Side-chain changes in a minibinder against the SCO3923 cupin domain

A β-sheet poses two chemical problems for a binder: its exposed backbone needs hydrogen-bond partners, and its hydrophobic side chains need covering without stranding nearby charges. The site studied here, on the cupin type-2 domain of the uncharacterized Streptomyces coelicolor protein SCO3923, posed both.

Target sequence: LYALDAGTTDSQKPHAQDEVYFVVSGRAAITVGMETTQVARGSVVYVPAGVAHKFHHISEDLRVLVVF

Starting minibinder: SILVVDMNDPRAMEELREFAKNRRAQRKVIRALERALRKVKRQLRRAQKRLDEGDEAMREYIEILKNAIEALSWIIKNLKKLQ

The predicted pose of the binder on its target:
């Protein structure tokens, strides 16, 4: 599990493998490449390999299951 | 292409249909989600064993893994229907 407190920003460098996130709890925005969308409990996020992404505008403490 | 989906969101199917317009991306995502599902299922089996051995903290982790399996399975099933 990966945890980010409200009010923080997490920048991720591009990874060599596709990534899948499952949002366990919290609220935030994620930017992948040029696209930004909202995530909350129950969201599944797919990030293609080699694409930078960032969790930001974390309005509620975020807990994420990360699966490579 | 990014995919962000919550199966309980009423717009979820529209998002999947839009994503499925790119068949190459659709196949890549299905493969990635299937890999993720296999890994989460493996972690669930390990967590259940640890709970059986008395690790009560695994109860919450097991619920997390079960919810992730449900969400991943739903997405895979519906993406495959759109092929």

The 83-residue binder paired a short strand with target Val44 and Tyr46 and laid its second and third helices against the sheet. All structures and binding effects came from calculation, not experiment. Each mutant was made from, and compared with, the current lead, initially the starting design.

1. In p.Asp6Thr/p.Lys28Ile, the binder lost a loop aspartate resting on target Gly42 and a second-helix lysine grazing target Asp18 and Tyr46. Predicted binding was about the same. Thr6 added a hydrogen bond to target Ser43, to no evident benefit, while Ile28 remained peripheral.

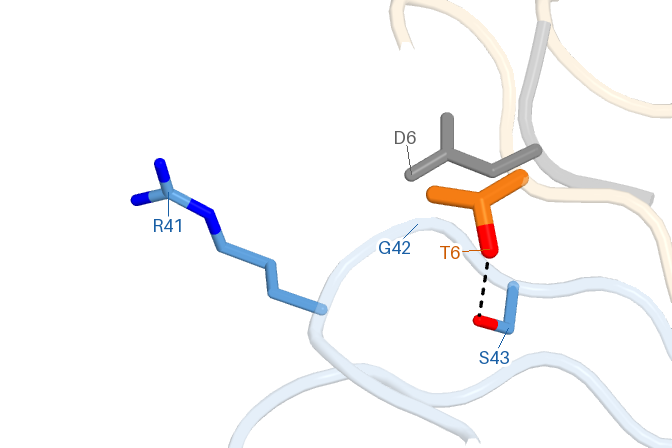
The p.Asp6Thr site, with the old side chain in gray, the new one in orange, and target Arg41, Gly42 and Ser43 in blue. These views use one predicted model apiece and draw its polar contacts as dashes; the discussion ignores those that don't recur across predictions.

2. The mutant p.Ser1Trp/p.Ala32Trp enlarged the terminal serine, which skimmed target Tyr46 and Pro48, and a second-helix alanine lying against target Asp18 and Tyr46. It was predicted to bind more weakly. Both tryptophans packed against those same neighbors, and Trp32 hydrogen-bonded to target Asp18, so the contacts did not explain the loss.

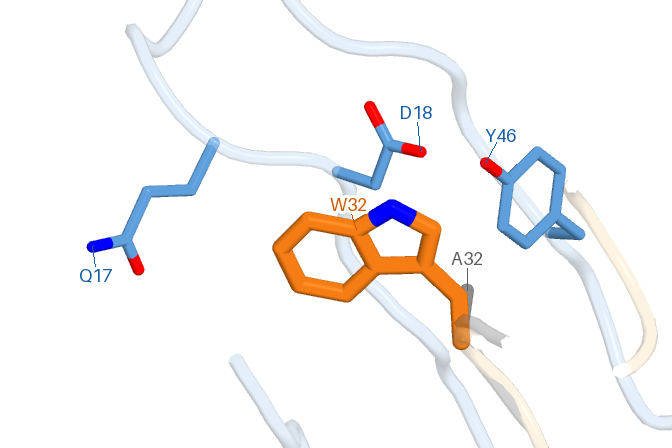
The p.Ala32Trp site with target Gln17, Asp18 and Tyr46.

3. In the second helix, p.Leu33Trp/p.Arg35Ser replaced a leucine touching target Val20 and an arginine salt-bridged to target Asp18. The pair was predicted to diminish binding. Trp33 spread across target Val20, Val44 and Tyr46, while Ser35 made no lasting contact. The lost charge pair or the bulky indole may have been responsible.

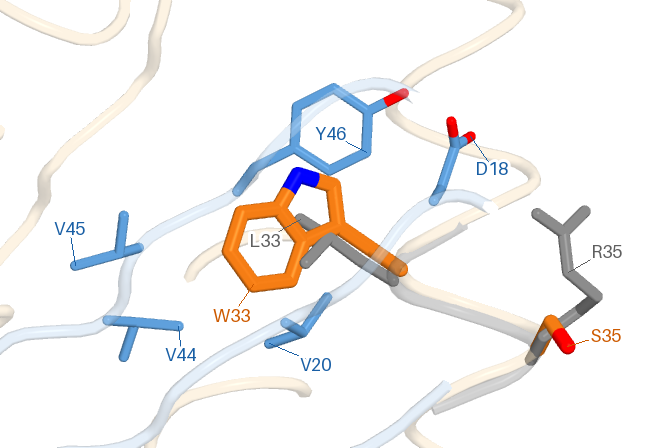
The p.Leu33Trp/p.Arg35Ser sites with target Asp18, Val20, Val44 and Tyr46.

4. The mutation p.Asp52Glu lengthened a second-helix residue that had no stable target contact. Modelled binding was essentially unchanged. Glu52 kept the charge and also stayed off the interface, which probably explained the indifference.

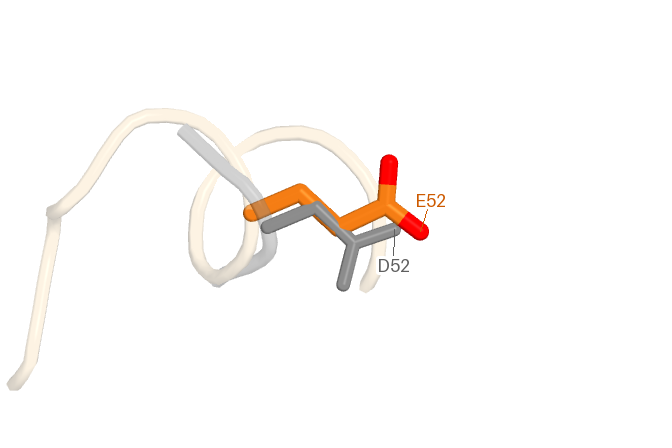
The p.Asp52Glu site, with no target residue near enough to draw.

5. With p.Ala32Tyr/p.Ala68Gly, two alanines changed, one against target Asp18 and Tyr46 and the other, in the third helix, against target Phe22. Predicted affinity held level. Tyr32 hydrogen-bonded to the backbone of target Asp18 and Val67, but Gly68 hardly reached the target, and binder Leu33 and Ala36 left target Val20. Gains and losses may have cancelled.

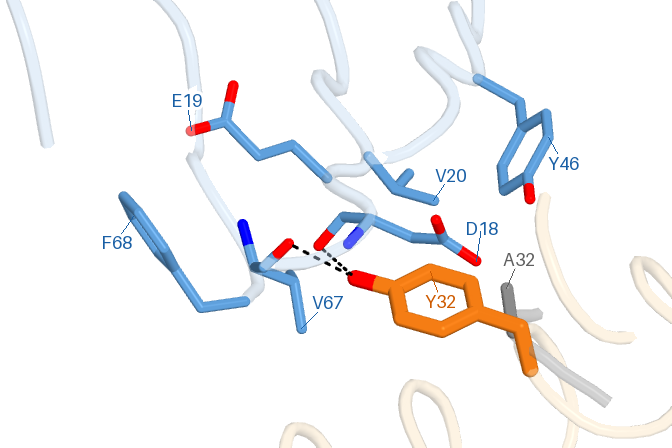
The p.Ala32Tyr site with target Asp18, Val20, Tyr46, Val67 and Phe68.

6. The third-helix mutation p.Leu72Ile reshaped a side chain that brushed target Val20 and Val44. Computed binding scarcely moved. Ile72 only grazed target Val44, suggesting that either isomer could serve in so light a contact.

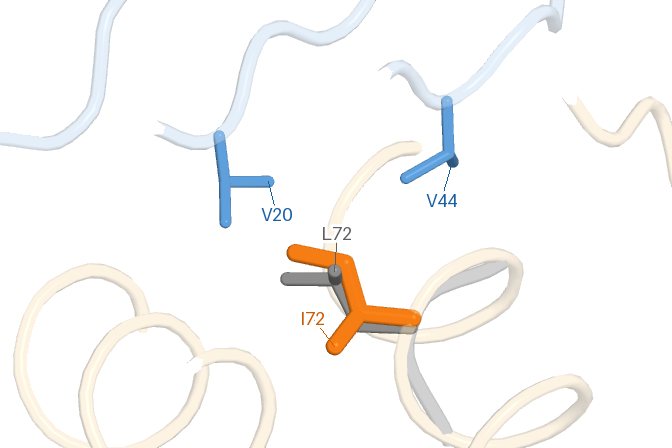
The p.Leu72Ile site with target Val20 and Val44.

7. In the same helix, p.Ala71Gly/p.Trp74Phe trimmed an alanine on target Phe22 and a tryptophan with no persistent target contact. The mutant was predicted to bind about as well as the current lead. Gly71 left the ring and skimmed target Val44, while Phe74 stayed clear, so the lost methyl group seemed dispensable.

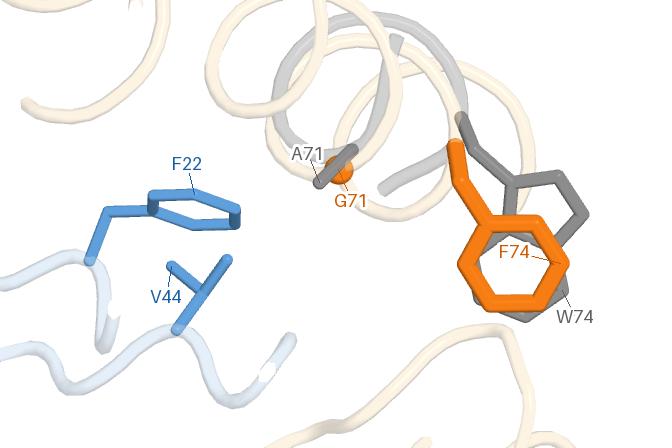
The p.Ala71Gly/p.Trp74Phe sites with target Phe22 and Val44.

8. The mutant p.Ile2Tyr/p.Lys28Arg altered a loop isoleucine against target Val32 and Glu35, along with the lysine grazing target Asp18 and Tyr46. It was predicted to bind more tightly and became the current lead. Tyr2 retained the packing and hydrogen-bonded to target Glu35. Arg28 formed a salt bridge with target Asp18 and a hydrogen bond with target Tyr46. Offering donors to two carboxylates plausibly helped, although neither mutation was tested alone.

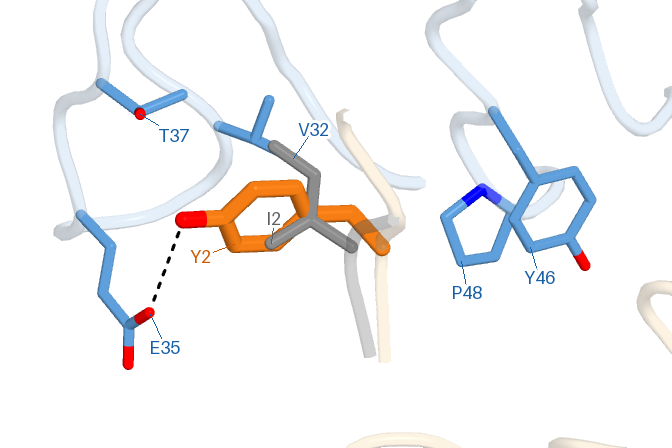
The p.Ile2Tyr site with target Val32, Glu35 and Thr37.

9. In the second helix, p.Val29Met replaced a valine resting on target Tyr46. Predicted binding stayed much the same. Met29 and binder Phe19 both met that ring, but binder Leu3 lost its packing there and Arg28 its hydrogen bond, perhaps an even trade.

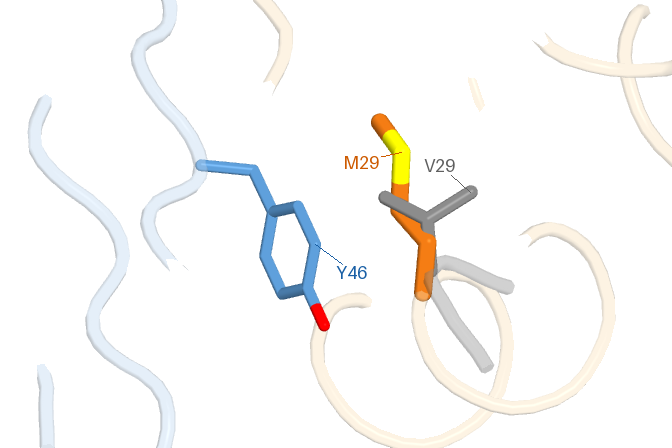
The p.Val29Met site with target Tyr46.

10. The strand mutation p.Val5Ile enlarged a residue paired, backbone to backbone, with target Val44. It had little effect on computed affinity. Ile5 preserved the hydrogen bond, as might be expected of a main-chain interaction.

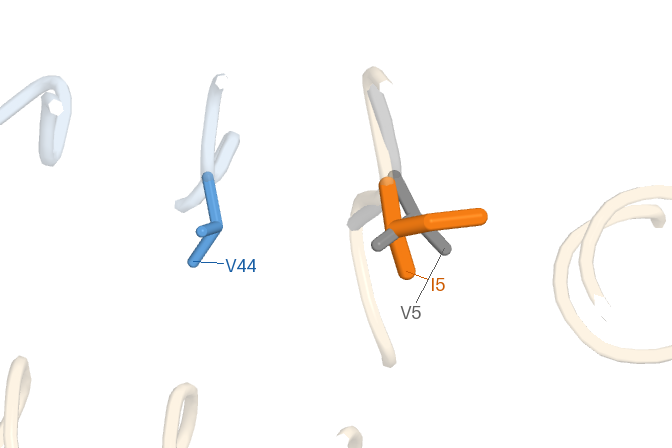
The p.Val5Ile site with target Val44.

11. In p.Asp6Asn/p.Glu15Ile, two acids were removed, one touching target Gly42 and one in the first helix, off the interface. This was predicted to boost binding slightly, and both mutations were carried forward. Asn6 hydrogen-bonded to target Ser43 and the backbone of target Arg41, while Ile15 found no partner. An amide can donate hydrogen bonds that a carboxylate cannot, a possible but unproven source of the gain.

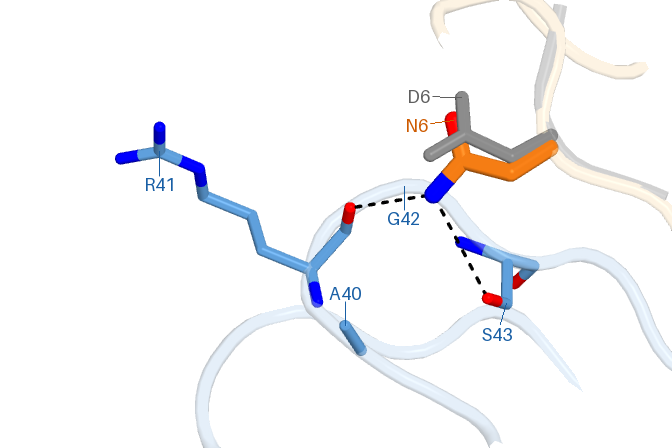
The p.Asp6Asn site with target Arg41, Gly42 and Ser43.

12. The mutant p.Val5Met/p.Asn67Phe changed the strand valine paired with target Val44 and a third-helix asparagine on target Phe22. Its predicted affinity resembled that of the current lead. Met5 kept the pairing, and Phe67 covered target Phe22, Arg41 and Gly42. The added loop surface may have offered little hydrophobic reward.

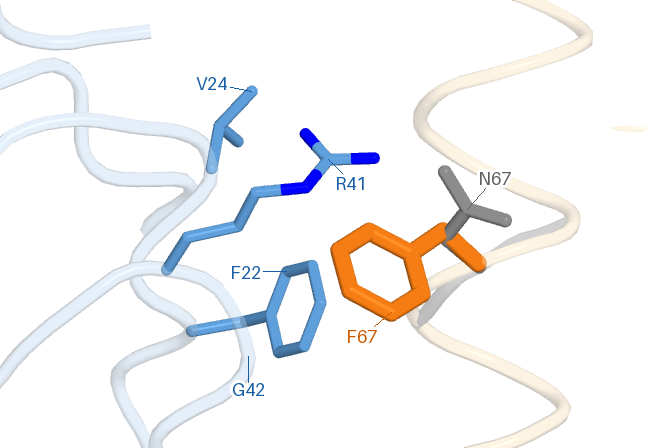
The p.Asn67Phe site with target Phe22, Val24, Arg41 and Gly42.

13. The mutation p.Gln43Arg replaced a second-helix glutamine that just reached target Leu65. The mutant was predicted to bind slightly more tightly and became the current lead. Arg43 hydrogen-bonded to the backbone of target Val66, probably because its longer side chain brought a donor within range.

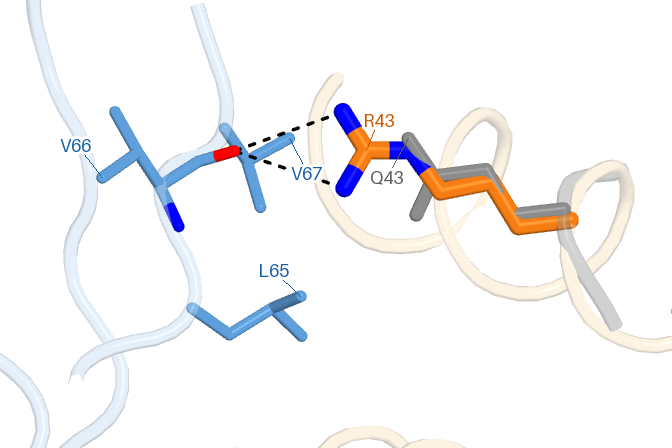
The p.Gln43Arg site with target Leu65, Val66 and Val67.

14. With p.Asn6Gln/p.Lys39Met, changes fell on the asparagine bonded to target Arg41 and Ser43 and on a second-helix lysine that lay along target Val67 and Phe68, bonding to the latter's backbone. Modelled binding was little altered. The hydrogen bonds to target Ser43 and Phe68 disappeared, as did two salt bridges elsewhere, but both new residues kept their packing, which may have sufficed.

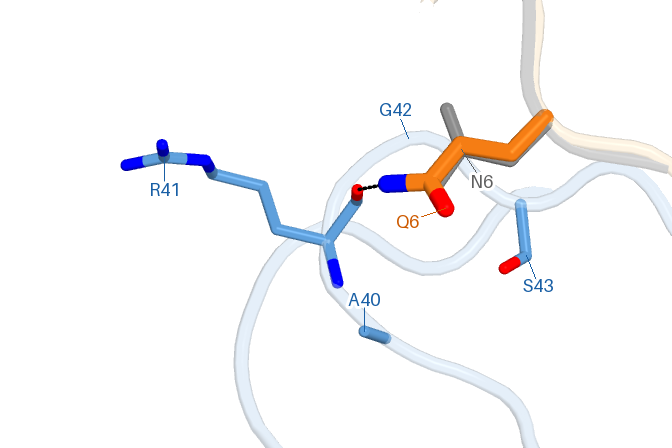
The p.Asn6Gln site with target Arg41, Gly42 and Ser43.

15. The mutation p.Asn6Asp put aspartate back in place of the amide bonded to target Arg41 and Ser43. Predicted binding was about the same. Asp6 touched only target Gly42, so those hydrogen bonds seemed to matter little, casting doubt on their role in mutant 11.

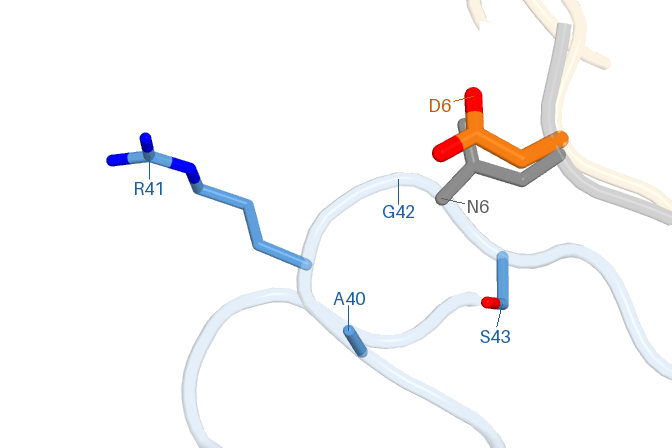
The p.Asn6Asp site with target Arg41, Gly42 and Ser43.

16. In the second helix, p.Ala36Tyr/p.Arg43Leu replaced an alanine against target Val20 and Val67 and the arginine bonded to target Val66. The pair was predicted to diminish binding. Tyr36 hydrogen-bonded to the backbone of target Leu65, and Leu43 met target Val67, but binder Arg35 lost its salt bridge and Val40 its packing. The large ring may have displaced the helix.

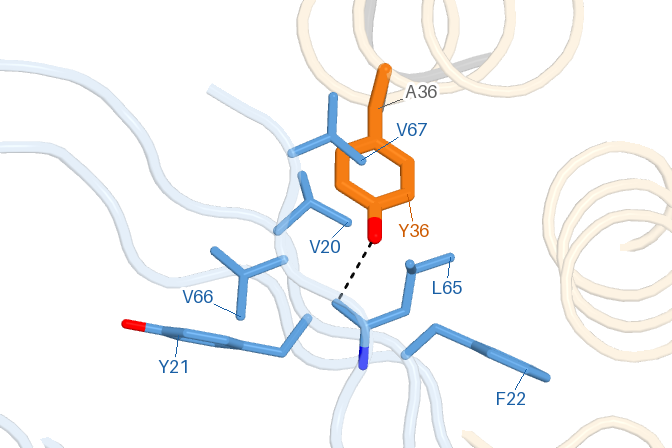
The p.Ala36Tyr site with target Val20, Leu65 and Val67.

17. On its own, p.Arg43Met exchanged the arginine bonded to the backbone of target Val66. Computed affinity remained similar. Met43 merely brushed target Leu65, while binder Ala32 and Arg35 gained contact with target Phe68, perhaps compensating. This tolerance pointed to Tyr36 as the likelier liability in mutant 16.

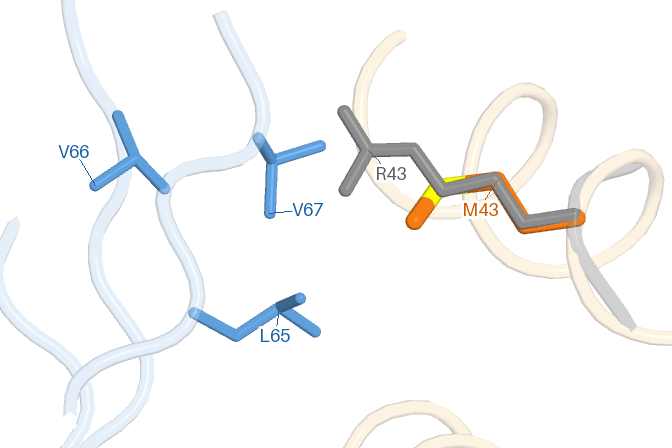
The p.Arg43Met site with target Leu65, Val66 and Val67.

18. The mutant p.Tyr2Met/p.Val29Ala changed the tyrosine engaging target Val32 and Glu35 and the valine on target Tyr46. No clear shift in binding was predicted. Met2 gave up the hydrogen bond but reached target Thr37, and Ala29 still touched target Tyr46, joined by binder Phe19. New packing possibly offset the lost polar contacts.

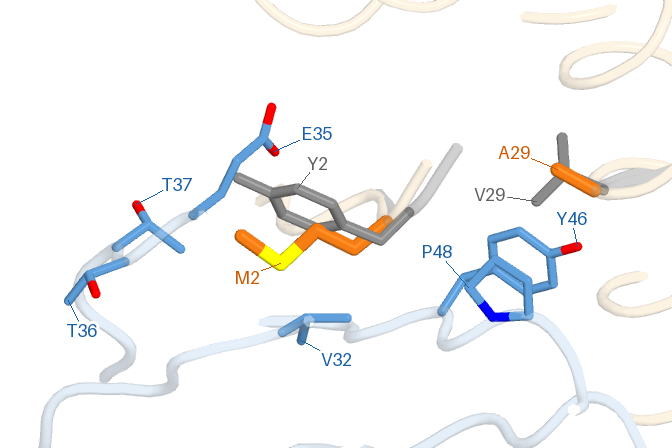
The p.Tyr2Met/p.Val29Ala sites with target Val32, Glu35, Thr37 and Tyr46.

19. Alone, p.Tyr2Met removed the phenol that lay on target Val32 and hydrogen-bonded to target Glu35. Predicted binding again held steady. Met2 contacted target Val32, Glu35, Thr36 and Thr37, suggesting that broader packing could stand in for the hydrogen bond.

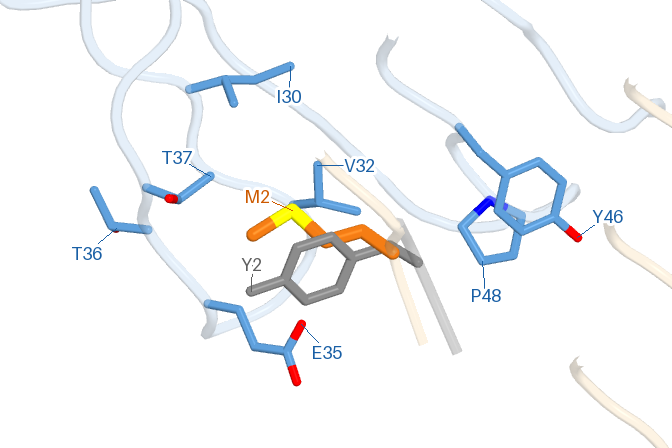
The p.Tyr2Met site with target Val32, Glu35, Thr36 and Thr37.

The best design overall was mutant 13, which carried p.Ile2Tyr/p.Asp6Asn/p.Glu15Ile/p.Lys28Arg/p.Gln43Arg. It was predicted to bind far more tightly than the starting design, and its interface was modelled with confidence.

Final sequence: SYLVVNMNDPRAMEILREFAKNRRAQRRVIRALERALRKVKRRLRRAQKRLDEGDEAMREYIEILKNAIEALSWIIKNLKKLQ

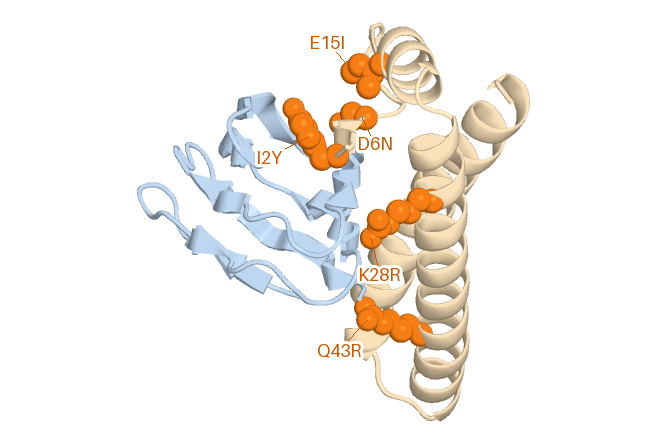
The final complex, with the target in pale blue, the binder in pale orange, and side chains that differ from the start as orange spheres.

For this target, the predictions favored a binder whose Leu3 and Val5 paired through their backbones with target Tyr46 and Val44, beside a layer of modestly sized hydrophobic side chains. Binder Leu33, Ala36 and Val40 covered target Val20 and Val67, while the third helix covered target Phe22, Val24 and Val44.

Around that layer, they favored hydrogen-bond donors: most clearly binder Tyr2 and Arg28 together, facing target Glu35 and Asp18, and more modestly Arg43 and Asn6, the latter alongside Ile15. Methionine nevertheless served about equally at binder position 2 or 43, as did aspartate at 6. The combinations to avoid were tryptophans at 1 and 32, tryptophan at 33 with serine at 35, and tyrosine at 36 with leucine at 43. Each added aromatic bulk and new contacts, yet each was predicted to bind more weakly.